Nanobody substitutions against a bacterial glycosyltransferase 2-like domain-containing protein

The target, a glycosyltransferase 2-like domain-containing protein: MQSGPYLVSAIVSAYNCERFIRGCLIDLESQTIADRTEIIVVNSGSQQNEEAVVYGFQKKYDNIKYIKTDQRESVYAAWNRGILTATGKYITNANTDDRHAAHAFERMTRVLDTRPDIALVYANLWITETENETWDNFTPVGKFVWKDFDPQTLADACYIGPQPMWRKNLHRKYGYFDVLFDSAGDWEFWLRLSQTEKFLHLNEELGLYLKSPASIEHRDLNLSLIEFKRIKRQYAGRKLRWTK

The starting nanobody, numbered sequentially along its chain: QVQLVESGGGSVQAGGSLRLSCAASGYTLSNNAVGWFRQAPGKEREGVAALNSLIGKAYYADSVKGRFTVSLDNAKNTVYLQMNSLKPEDTALYYCAAGEAFPGYHSGLFDLKYWGQGTQVTVSA

All structures and outcomes here are a structural model's predictions, plausible but never measured.

The first trial makes Asn31Tyr in the nanobody's CDR1, where the asparagine grazes the target's Lys211. The modelled interface holds steady, and the starting design remains the parent. Tyrosine only brushes target Val141 and Lys211, so the position seems too peripheral to matter much.

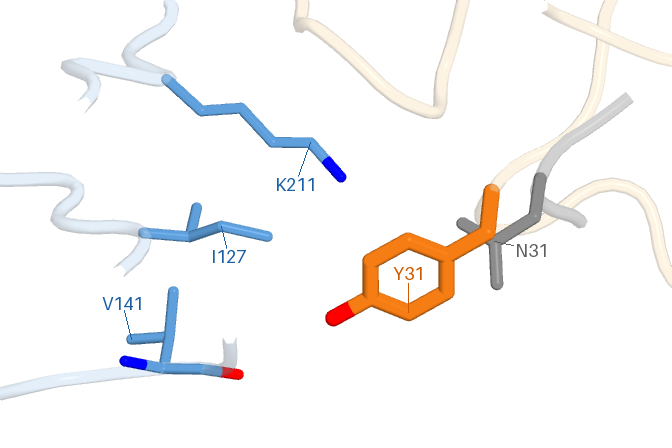
Asn31Tyr beside Ile127, Val141 and Lys211, with the old side chain gray, the new one orange and target residues blue. Here and below, any dashes link polar atoms that lie close in one sampled model; some don't hold up in repeat predictions, and the text doesn't count them.

The second trial combines Tyr59Arg in CDR2 with His106Tyr and Asp111Glu in CDR3. Tyr59 rests on target Arg219 and Leu221; His106 meets target Val75, Tyr76 and Trp79 and hydrogen-bonds to Arg219; Asp111 skims target Phe228. The trio comes out ahead in the prediction and becomes the parent. Arg59 adds salt bridges to target Asp182 and Glu217, Tyr106 lies against target Val75, Tyr76 and Ser183, and the longer Glu111 reaches target Lys232. Better charge pairing is a plausible cause, though this trial cannot divide the credit.

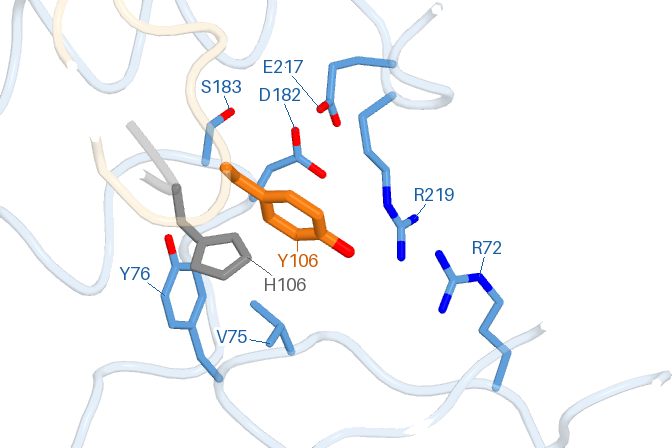
His106Tyr among target Val75, Tyr76, Ser183 and Arg219.

Next comes Ile55Thr, at a CDR2 residue that leans on target Tyr209. The prediction is level, so isoleucine stays. Threonine keeps that contact and gains a backbone hydrogen bond to target Ser212; either branched side chain appears adequate.

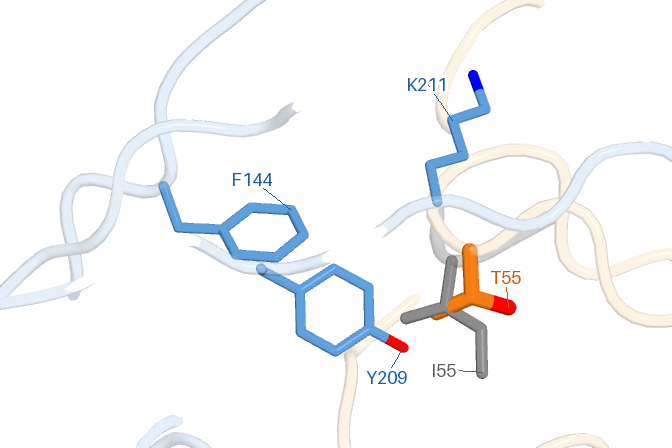
Ile55Thr near target Phe144, Tyr209 and Lys211.

Lys57Arg changes the CDR2 residue that forms a salt bridge with target Glu217. The modelled interface is about the same, and the parent stands. Arginine pairs with both Glu217 and Asp97 of the target but no longer packs against Glu217, perhaps an even trade.

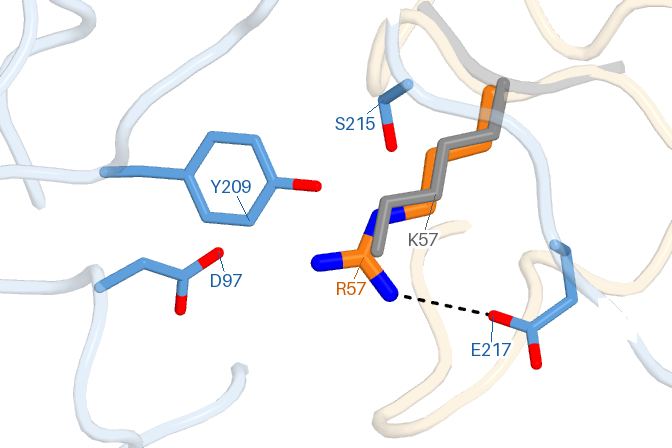
Lys57Arg with target Asp97 and Glu217.

Ala58Gln alters its neighbor, whose backbone hydrogen-bonds to the backbone of target Ser215 and Glu217. Again the prediction hardly moves, and alanine is retained. Glutamine preserves those bonds and adds contact with target Ile216, suggesting that the main chain does the work here.

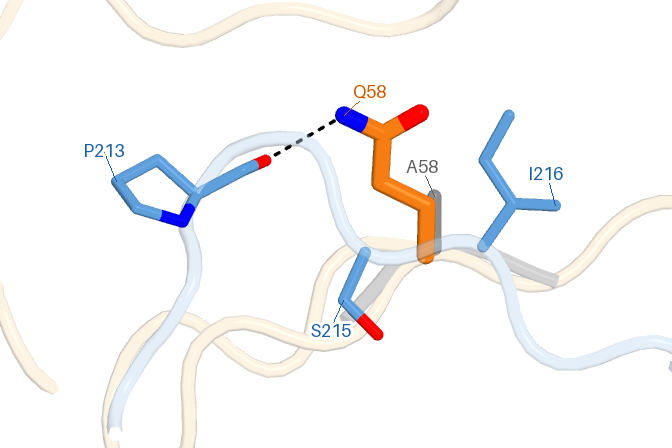
Ala58Gln beside target Ser215 and Ile216.

In CDR3, Pro103Phe replaces a proline resting on target Trp146. The modelled interface improves, and this design is the new parent. The phenyl ring nestles among target Phe144, Trp146, Gly161, Pro162 and Tyr209, while its backbone hydrogen-bonds to target Cys158. It probably fills an aromatic pocket that proline left largely empty, and unlike proline it has an amide hydrogen to donate.

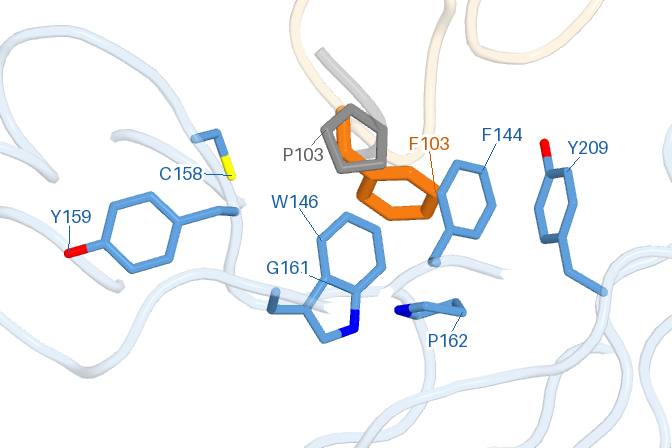
Pro103Phe among target Phe144, Trp146, Cys158, Pro162 and Tyr209.

Gly108Lys puts a side chain on a CDR3 glycine that lightly touches target Ser224 and Phe228. It comes out far behind in the prediction and is dropped. Lysine finds no stable partner, and the nanobody's Tyr105 loses its hold on target Val75, Trp79 and Asp186. The loop may need glycine's small size or flexibility to seat its other residues.

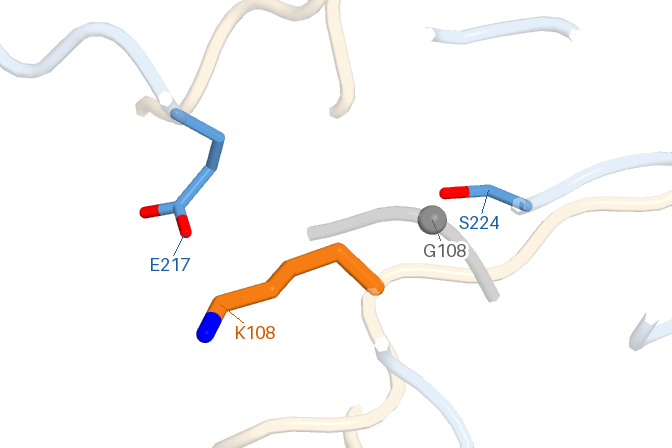
Gly108Lys near target Glu217 and Ser224.

The eighth trial joins Ser53Trp and Lys57Met in CDR2 with Glu111His in CDR3. Ser53 makes a backbone hydrogen bond to target Lys211, while Lys57 and Glu111 pair with target Glu217 and Lys232, respectively. The modelled interface deteriorates sharply, leaving the parent in place. Trp53 keeps the backbone bond, but Met57 and His111 lose their salt bridges, and the nanobody's Arg59 loses its own to Glu217. Lost charge pairing is a likely cause, although the tryptophan's bulk could also contribute.

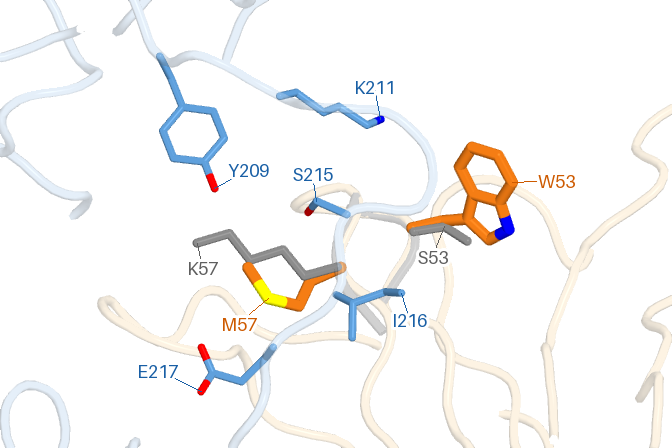
Lys57Met and Ser53Trp with target Tyr209, Lys211 and Glu217.

Gly56Lys and Ala58Val in CDR2 then arrive with Gly104Pro in CDR3. Gly56 sits loosely by target Lys211, Ser212 and Ser215, Ala58 makes its backbone bonds, and Gly104 grazes target Asp186. This combination falls far behind in the prediction and is discarded. Val58 keeps the backbone bonds, Pro104 meets target Cys158, and Lys56 pairs with target Glu129 but crowds the like-charged Lys211. The nanobody's Ser53 also loses its bond to that lysine. Repulsion or strain from replacing the glycines could be responsible, but no substitution is isolated.

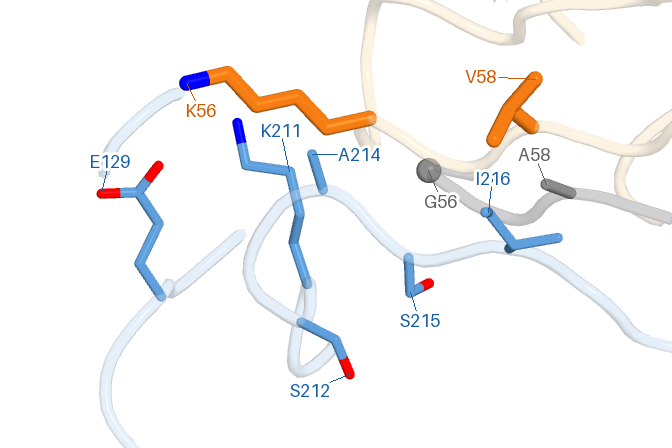
Gly56Lys and Ala58Val near target Glu129, Lys211, Ser215 and Ile216.

Gly56Tyr changes only that CDR2 glycine, beside the target's Lys211–Ser215 loop. The modelled interface deteriorates, so glycine stays. Tyrosine lies against target Lys211, but Ser53 again loses its bond there, and Phe103 of the nanobody loses contact with target Tyr209. Even an uncharged side chain seems to disturb the fit.

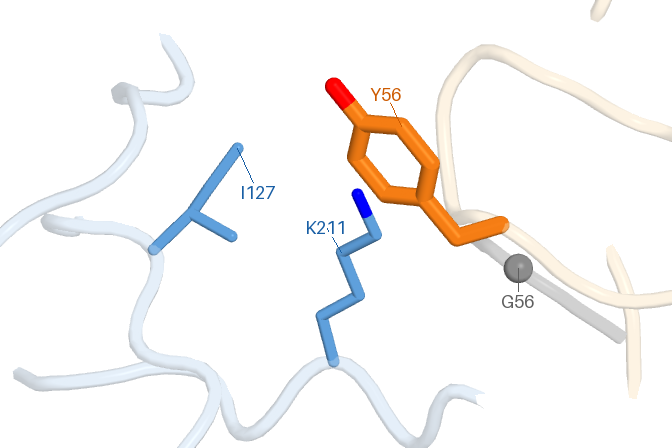
Gly56Tyr next to target Ile127 and Lys211.

Phe102Ser removes a CDR3 ring that touches target Ala157 and Phe228. The variant comes out ahead in the prediction and takes over as parent. Serine still meets Ala157 and hydrogen-bonds to the backbone of target Cys158, while the nanobody's Glu100 gains a salt bridge to target Lys147. The smaller, polar residue may let this stretch of the loop settle more snugly.

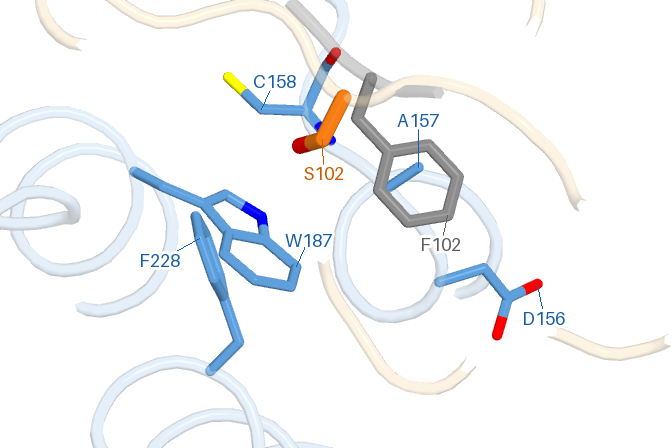
Phe102Ser with target Ala157, Cys158 and Phe228.

Phe103Met exchanges the ring in the target's aromatic pocket for a flexible chain. The modelled interface deteriorates, and phenylalanine is kept. Methionine retains target Trp146, Pro162 and the backbone bond to Cys158, but loses Phe144, Gly161 and Tyr209. Like proline, it apparently fills too little of the pocket.

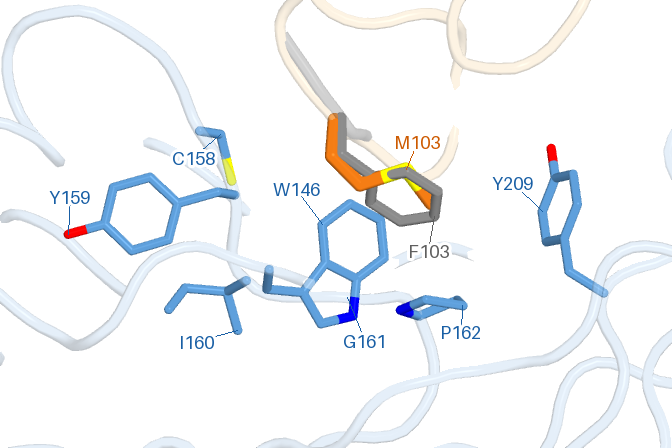
Phe103Met among target Trp146, Gly161, Pro162 and Tyr209.

Another trial groups Ala50Leu and Gly56Ala in CDR2 with Ser107Tyr in CDR3. Ala50 touches target Leu221, Gly56 skirts the target's Lys211 loop, and Ser107 rests on target Glu217 with a backbone hydrogen bond. The group comes out behind in the prediction and is set aside. Leu50 finds no new partner, Ala56 meets Lys211, and Tyr107 loses the bond, only brushing the target. The nanobody's Arg59 also parts from target Asp182. Added bulk may be the trouble, though where is uncertain.

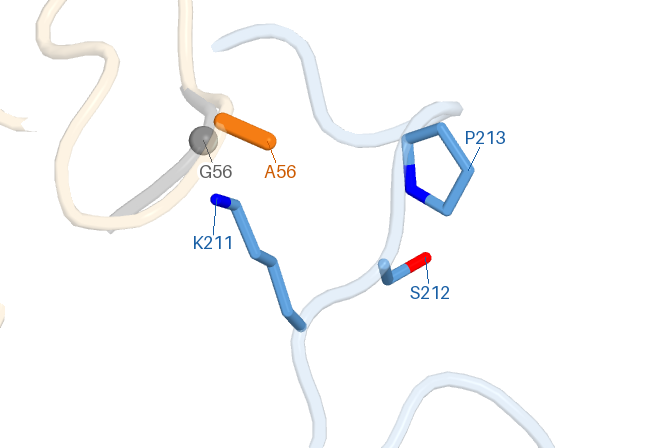
Gly56Ala beside target Lys211, Ser212 and Pro213.

Arg59Tyr restores the original CDR2 residue in place of an arginine that pairs with target Asp182 and Glu217 and hydrogen-bonds to Ser183. The modelled interface deteriorates, so arginine remains. Tyrosine packs against target Glu217 and Leu221 but cannot form salt bridges. This suggests that the acidic patch prefers a positive partner, and that Arg59 contributed to the second trial's gain.

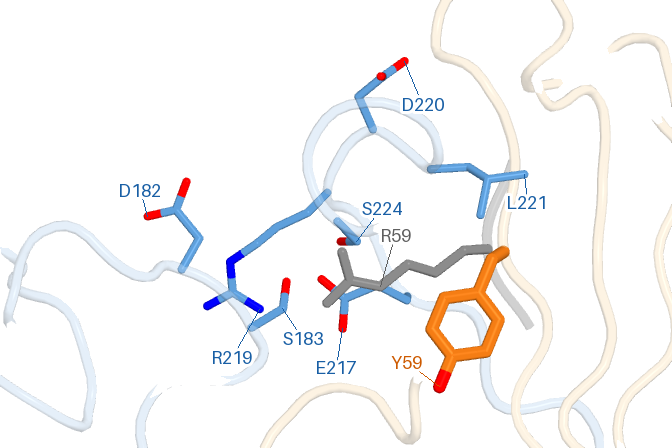
Arg59Tyr with target Asp182, Ser183, Glu217 and Leu221.

The best design overall carries Tyr59Arg, Phe102Ser, Pro103Phe, His106Tyr and Asp111Glu, and comes out far ahead of the start, with a confidently predicted interface: QVQLVESGGGSVQAGGSLRLSCAASGYTLSNNAVGWFRQAPGKEREGVAALNSLIGKARYADSVKGRFTVSLDNAKNTVYLQMNSLKPEDTALYYCAAGEASFGYYSGLFELKYWGQGTQVTVSA

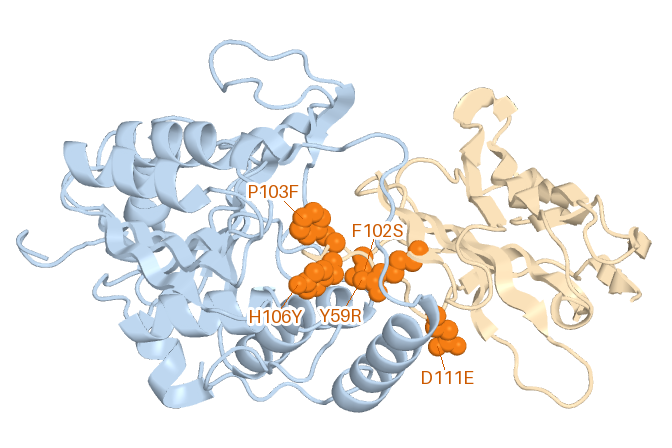
The final complex, with the target pale blue, the nanobody pale orange and side chains that differ from the start as orange spheres.

Against this target, the predictions favor an aromatic ring at nanobody position 103 for the pocket formed by target Phe144, Trp146, Pro162 and Tyr209, with a small polar residue at 102. They favor arginine at 59, facing target Asp182 and Glu217, and accept lysine or arginine at 57. The nanobody's Tyr105 and Tyr106 cover the target helix around Val75, and its Phe110 meets target Trp187 and Phe228, though the value of these contacts, and of Glu111, is never tested alone. Nanobody positions 31, 55 and 58 tolerate some change without benefit. The predictions argue against replacing the nanobody's Gly56 or Gly108 with large side chains, giving up the ring at 103, or removing positive charge opposite the acidic patch.